User: How does a binder grip a site where hydrophobic side chains lie among small polar groups and carboxylates? It has to cover the greasy parts without stranding a charge away from water. My target is a carrier domain-containing protein, and my starting point is a helical minibinder of 72 residues.

Target sequence: MNISQEVLRVVDEVLSLNGRSATFTRDTPLLGAIPELDSMAVVTLITTLEEQFGLVVDDDDIDGSTFATVGSLTDFVSSKLAT

Starting binder: DDLFRRAIARAFREYFEEYREELEPYRELYRRYDYALRRGEASDEAERALLRIVRRFRRKLRRRERRRRRRR

Folding the sequences together gives this model.
Amino acid sequence: MNISQEVLRVVDEVLSLNGRSATFTRDTPLLGAIPELDSMAVVTLITTLEEQFGLVVDDDDIDGSTFATVGSLTDFVSSKLAT
Amino acid sequence: DDLFRRAIARAFREYFEEYREELEPYRELYRRYDYALRRGEASDEAERALLRIVRRFRRKLRRRERRRRRRR
């Protein structure tokens, strides 16, 4: 399983990027940088990641740094899967 | 400049505008949090409570969407 590729797929779907995620790298900024990642998208992304990866995300586990870049979001998902 | 905190508050407001009856019990929590946020005094406890409500409601809506799609 390529966690990075799967996370990007979820991001693309939730934000309706229509394949634009293909140009993203780990350093690609998200929250505050991509207009599609608005208030509703943040919440939807959390819940979609939980469902797609079978994760349990505690409210204490996340903050703005989680959504700072593609890399930080991917690392968060990887961390939860390793538990 | 708490982008994440503002996103949570706005998400609740948007859901409240569309689903007023279901979210009315949480209106005072939101008002208190939004007021505190504007003053730079928002607590982590209030933030977590509001986030929990918004996430739970989002999960509920996704279940409704899946059920409607299967019926059609």
């Amino acid at each position: 399983m390529n966690i990075s590729q799967e996370v990007l797929r979820v991001v693309d779907e939730v934000l309706s990027l229509n394949g634009r995620s293909a140009t993203f790298t780990r350093d690609t900024p998200l929250l505050g940088a991509i207009p599609e990642l608005d208030s509703m998208a943040v919440v939807t992304l959390i819940t979609t990641l939980e469902e797609q990866f079978g994760l349990v995300v505690d409210d204490d586990d996340i903050d703005g740094s989680t959504f700072a870049t593609v890399g930080s979001l991917t690392d968060f998902v990887s961390s939860k899967l390793a538990t | 400049d708490d982008l994440f905190r503002r996103a949570i508050a706005r998400a609740f407001r948007e859901y409240f505008e569309e689903y007023r009856e279901e979210l009315e019990p949480y209106r005072e929590l939101y008002r208190r949090y939004d007021y505190a946020l504007r003053r730079g005094e928002a607590s982590d406890e209030a933030e977590r409570a509001l986030l929990r409500i918004v996430r739970r409601f989002r999960r509920k809506l996704r279940r409704r969407e899946r059920r409607r799609r299967r019926r059609r």

Reply: Every structure and binding effect discussed here is computed, not measured. Binder helix 1 lies along target L31, S39 and M40, with its F4 against target V42, I62, D63, G64 and F67. Binder helix 3 crosses target V43, I46 and T47 and brings arginines to target E50, E51, D59 and D60. Each mutant is compared with the working design, meaning the best binder so far.

User: Does R10D cost us anything in binding to the target?

Reply: No, it gains predicted binding and becomes the working design. In helix 1, R10 rests against target S39, whereas the shorter aspartate only grazes it. Binder R48 also loses its salt bridge to target D60, so the contacts do not explain the gain.

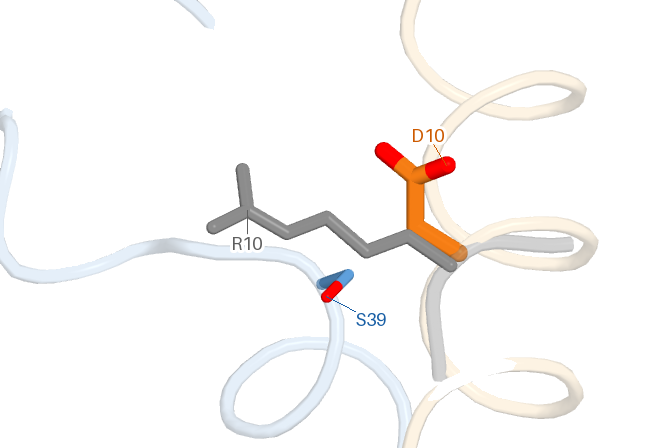
R10D beside target S39, with the old side chain in gray, the new one in orange and the target in blue. Throughout, dashed lines are the polar contacts of just the one model drawn; the text goes by what most predictions agree on, which may be fewer bonds.

User: Is F4R/A11I/R48E/R58D worth synthesizing if my goal is tighter binding?

Reply: No, it is predicted to bind far worse and has no reliable placement on the target. F4R puts a charge where the ring meets target V42, I62 and F67, and A11I adds bulk by target S39. R48E brings an acid to target D59 and D60, while R58D shortens a side chain spanning target V43, T44 and T47. Any of these could contribute.

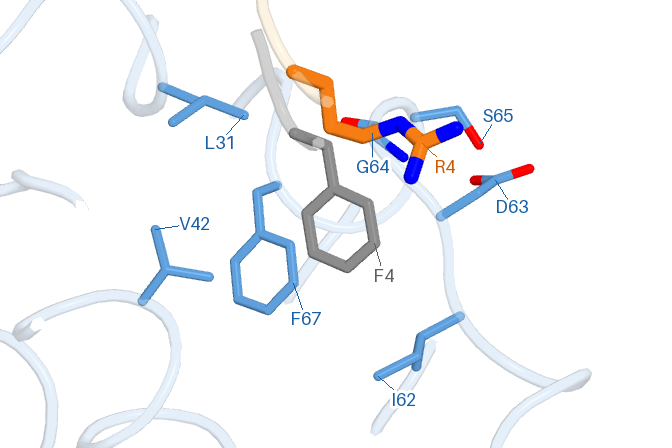
F4R laid onto the earlier design's pose, near target V42, I62 and F67.

User: Would E47D/R48H/L51Q/R59H be a step backward for this binder?

Reply: Yes, predicted binding worsens greatly, and the docking becomes uncertain. All these substitutions lie in helix 3. In the working design, E47 skims target I62 and D63, R48 lies against target D59 and D60, L51 meets target I62, and R59 pairs with target E50. The mutant plausibly gives up both hydrophobic contact and charge attraction.

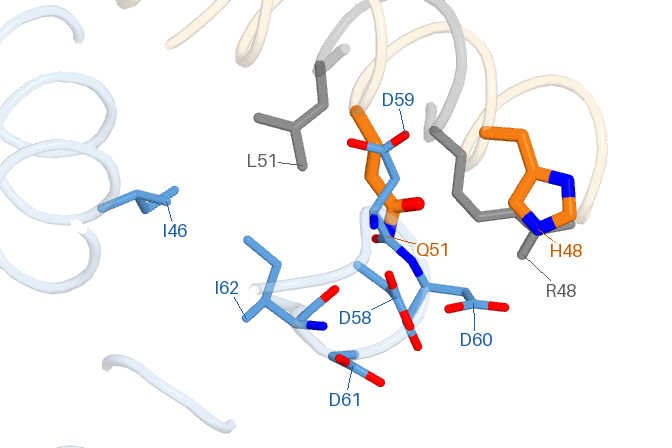
L51Q and R48H laid onto the earlier design's pose, near target D59, D60 and I62.

User: In the computational model, does L51E/R55Y tighten or loosen the complex?

Reply: It loosens the modelled complex severely, leaving no trustworthy arrangement. L51E puts a carboxylate where leucine meets target I62. Binder R55 touches target I46, forms salt bridges with target E50 and D59, and hydrogen-bonds to the backbone of target V57. Tyrosine cannot supply that charge, though the two effects are not separated here.

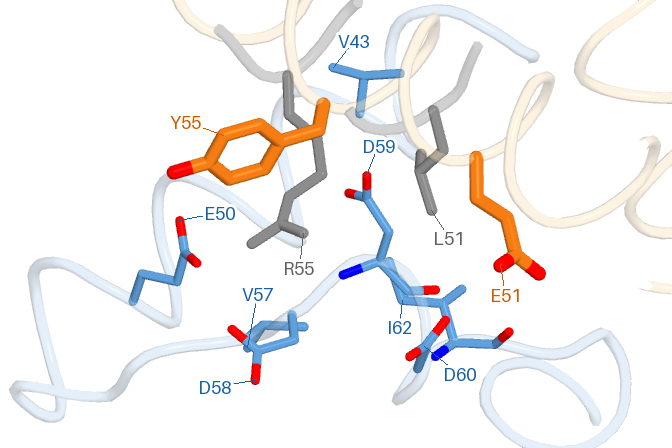
R55Y and L51E with target E50, V57, D59 and I62.

User: Weaker or stronger: the binder with R48N/R58E/R59Y/R66Y?

Reply: Weaker, by prediction. Binder N48 still lies against target D59 and D60, and binder E58 keeps target V43 and the hydrogen bond to target T44, though it lets go of target T47. The tyrosines lose the salt bridges to target E50 and E51. Taking so much positive charge from helix 3 probably suits this acidic surface poorly.

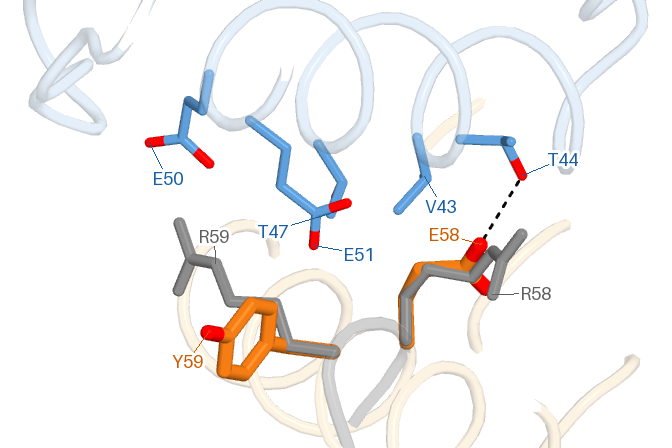
R58E and R59Y with target V43, T44, T47, E50 and E51.

User: Explain whether A7K/E14A gains or loses affinity compared with the working design.

Reply: Neither; predicted affinity is about the same, so the mutant is not kept. Binder A7 meets only target S39, while lysine also reaches target L31, D38 and V42. E14A gives up a hydrogen bond to target S39 and most contact with target M40, and binder R48 regains its salt bridge to target D60. Gains and losses may cancel.

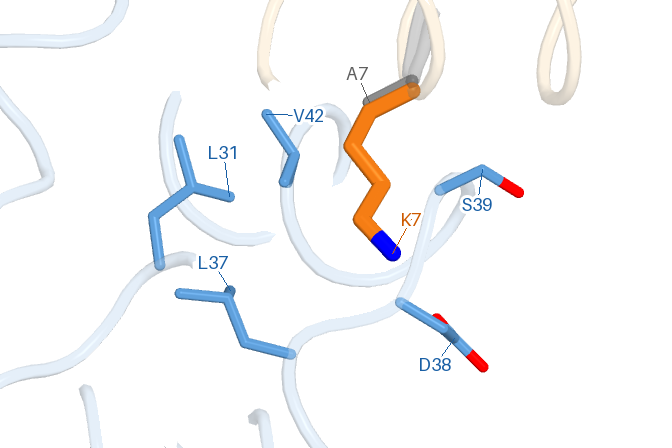
A7K with target L31, D38, S39 and V42.

User: Does D1S/D2N/D10R/R58V cost us any binding?

Reply: Yes, predicted binding drops. D1S removes an acid near target D63, and binder position 2 makes no lasting contact either way. Binder V58 keeps target V43 and T47 but cannot hydrogen-bond to target T44. D10R restores contact with target S39 while undoing the earlier favorable substitution, so the valine cannot be singled out.

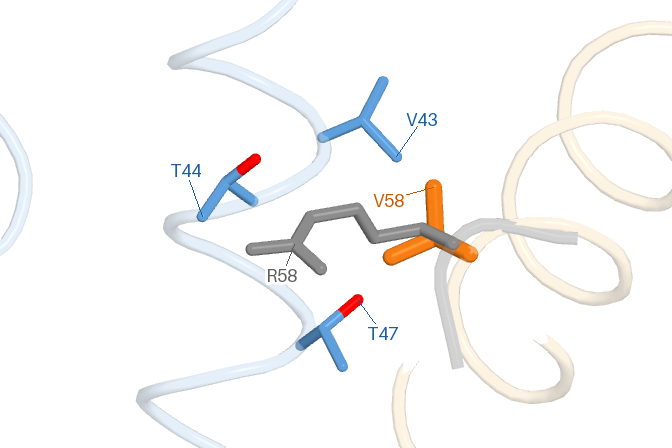
R58V with target V43, T44 and T47.

User: Is L51V/R55Q worth making for tighter binding?

Reply: No, it is expected to bind worse, and its position on the target is unresolved. Valine is hydrophobic but may be too short to reach target I62 as leucine does. Glutamine can hydrogen-bond, yet lacks the charge that pairs binder R55 with target E50 and D59.

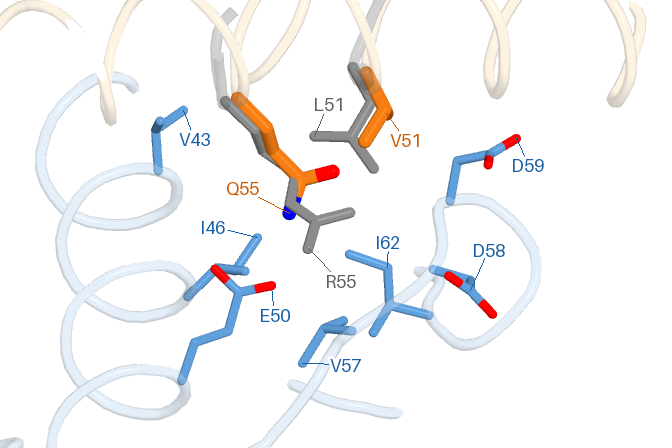
R55Q and L51V with target I46, E50, D59 and I62.

User: Would A7Y be a step backward?

Reply: No, the prediction is more like standing still, and the working design keeps alanine. The ring extends contact from target S39 to target L31, D38 and V42, but binder F4 loses touch with target I62, which may offset the added surface.

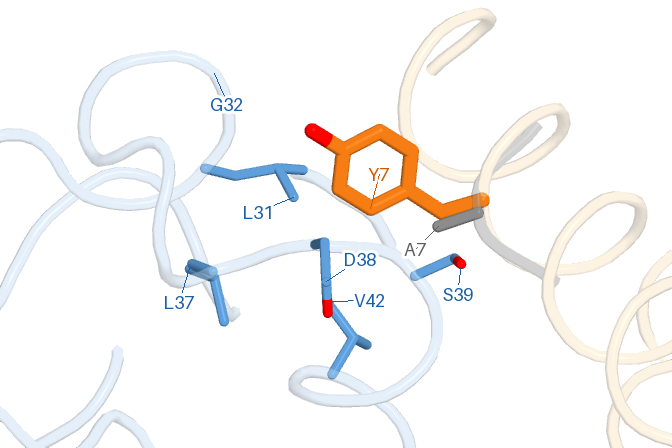
A7Y with target L31, D38, S39 and V42.

User: Does L51R tighten or loosen the modelled complex?

Reply: It loosens it sharply, and no dependable binding mode is predicted. Here the loss belongs to a single substitution. Binder L51 sits against target I62, and although target acids are close by, this spot appears to need a nonpolar side chain rather than a long, charged one.

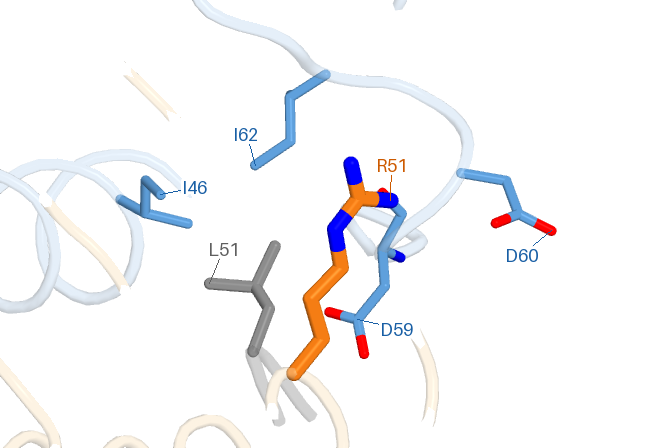
L51R with target I46, D59, D60 and I62.

User: Weaker or stronger with A7L/Y15K/R48L/R66A?

Reply: Much weaker in the prediction, with no settled placement. Y15K puts a charge by target M40, R48L replaces the arginine beside target D59 and D60, and R66A removes a salt bridge to target E51. A7L adds bulk by target S39, but since that position tolerates lysine and tyrosine, the other substitutions seem likelier causes.

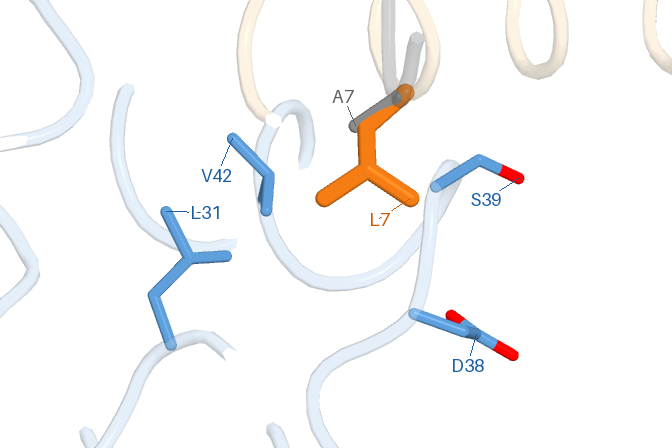
A7L with target L31, D38, S39 and V42.

User: Does A7E/R59L gain or lose affinity, and why?

Reply: It loses a great deal of predicted affinity, and the model cannot place it with confidence. A7E swaps the methyl group at target S39 for an acid that may repel target D38. R59L removes the salt bridge to target E50. Either or both could be responsible.

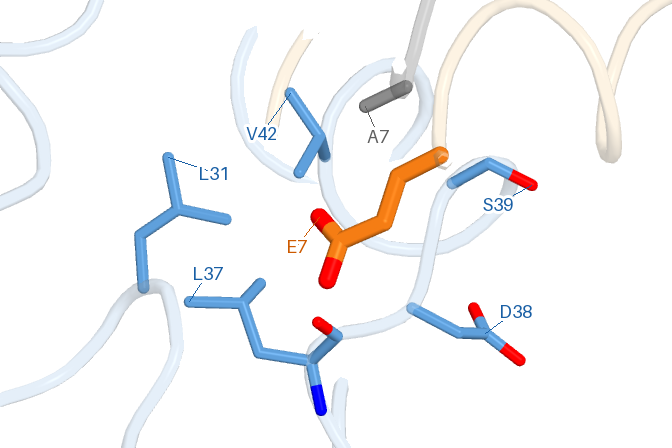
A7E laid onto the earlier design's pose, near target L31, D38 and S39.

User: Is there a binding cost to D1S/R31E?

Reply: No cost; predicted binding holds, and the working design stays as it is. Binder S1 brushes target G64 and no longer holds a negative charge near target D63, while binder L51 loses contact with target I62. Binder position 31, in helix 2, has no persistent contact before or after.

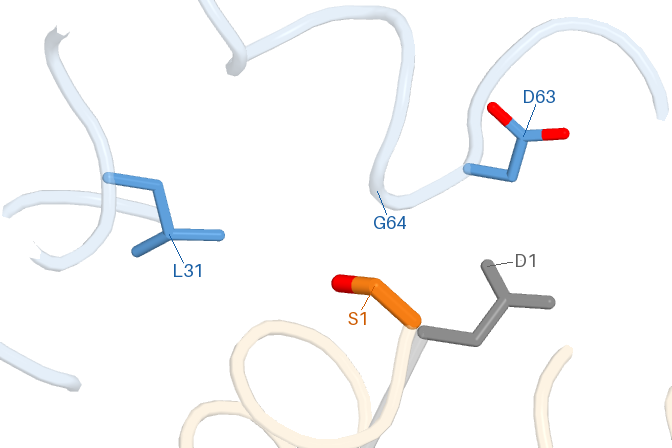
D1S with target L31, D63 and G64.

User: Is A7Y/E14R worth synthesizing for a tighter complex?

Reply: Yes, likely worth it: predicted binding improves, and both substitutions enter the working design. Binder Y7 again spreads over target L31, D38, S39 and V42. Binder R14 keeps the glutamate's contacts with target S39 and M40 and adds a salt bridge to target D38, while binder D10 now hydrogen-bonds to target S39. Since A7Y alone changes little, E14R appears to make the difference, possibly with the tyrosine's help.

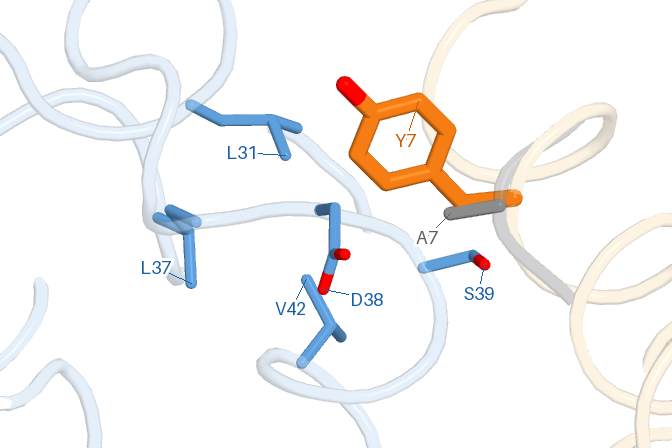
A7Y among target L31, L37, D38, S39 and V42.

User: Would R14L/R55L set the binder back?

Reply: No, it is a predicted step forward, and both leucines are carried on. Binder L14 keeps only target M40, and binder L55 only target I46, so the salt bridges from these positions to target D38, E50 and D59 disappear. Binder R59 takes over the hydrogen bond to the backbone of target V57. Leucine may cover nonpolar surface at a lower cost in shedding water than arginine, but either substitution could be masking a loss from the other.

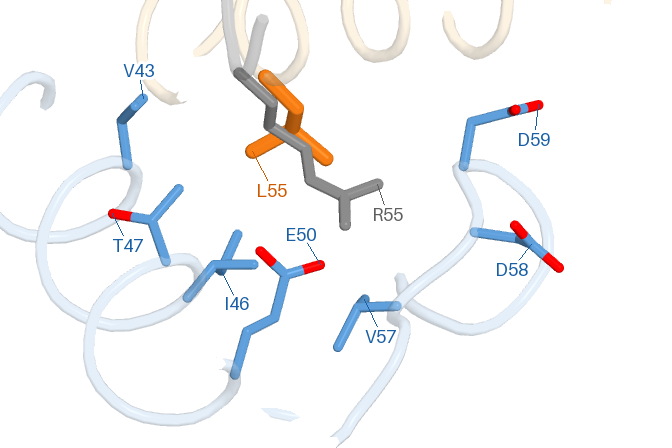
R55L with target I46, E50, V57 and D59.

User: In the model, does Y15L/R32E/L55R/R58F tighten or loosen the complex?

Reply: It tightens the modelled complex and becomes the working design. Binder F58 covers target V43, T44 and T47 as the arginine does, and also reaches target M40. Binder R55 recovers its salt bridges to target E50 and D59 and takes back the backbone hydrogen bond to target V57. Binder L15 stays on target M40, and position 32 in helix 2 remains without a steady contact. The ring plausibly suits this methyl-rich patch, though no mutant isolates it.

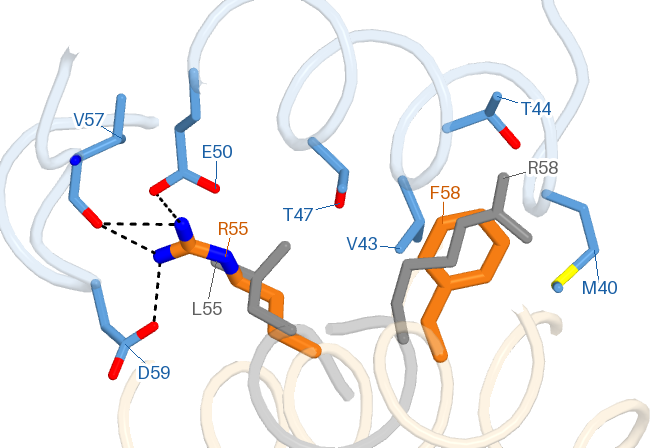
L55R and R58F with target M40, V43, T47, E50 and D59.

User: Weaker or stronger: the binder with F4W/R48E?

Reply: Far weaker by prediction, and it sits differently on the target. Binder W4 keeps target D63 and G64 but loses target V42, I62 and F67, while binder E48 comes away from target D59 and D60. The larger ring may not fit, and the glutamate may be repelled.

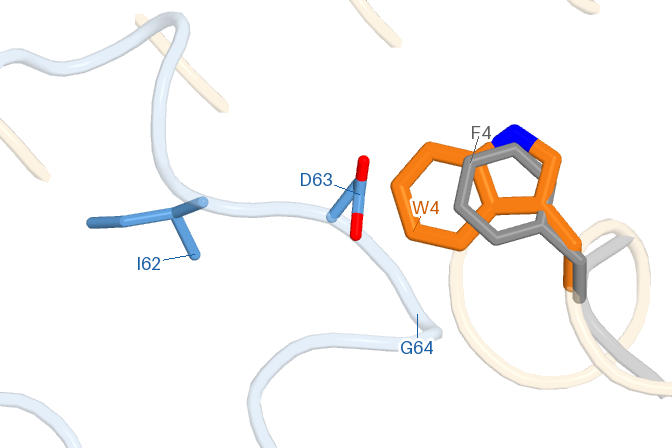
F4W with the old binder laid onto the new pose, near target I62, D63 and G64.

User: Which design comes out best overall?

Reply: The working design that follows Y15L/R32E/L55R/R58F. It differs from the start by A7Y/R10D/E14L/Y15L/R32E/R58F and is predicted to bind far better, with a confidently modelled interface.

Final binder: DDLFRRYIADAFRLLFEEYREELEPYRELYREYDYALRRGEASDEAERALLRIVRRFFRKLRRRERRRRRRR

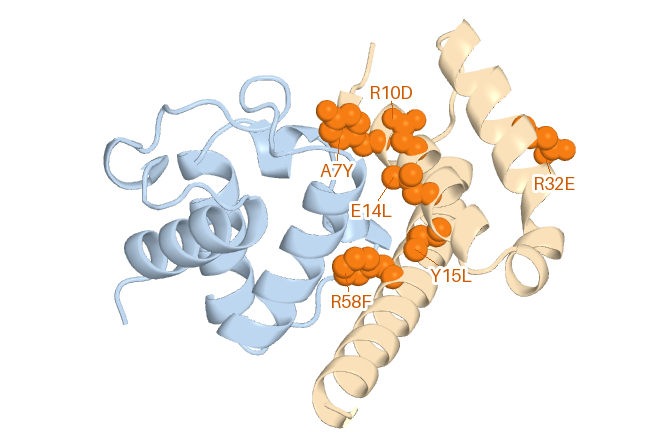
The whole final complex, with the target in pale blue, the binder in pale orange and side chains that differ from the start as orange spheres.

User: What does this target want from a binder?

Reply: The predictions favor nonpolar contacts bordered by positive charge. On the binder, that means phenylalanine at 4 against target V42, I62 and F67, and leucine at 51 against target I62, the latter supported by a single substitution. Binder L14, L15, V54 and F58 cover the patch around target M40 and V43, although their separate contributions are unknown. Binder position 7 has room for tyrosine, and position 10 favors aspartate over arginine for reasons the contacts leave open.

Along helix 3, the favored design sets arginines at 48, 52, 55, 59, 62 and 66 against target E50, E51, D59 and D60. Not every salt bridge is essential, since leucine at binder position 55 also appears in an improved mutant.

The predictions argue most directly against arginine at binder position 51. From combined substitutions, and so less firmly, they also discourage other polar or shorter residues there, replacing binder F4, acids at binder positions 7, 48 or 58, lysine at 15, and removing several helix 3 arginines at once.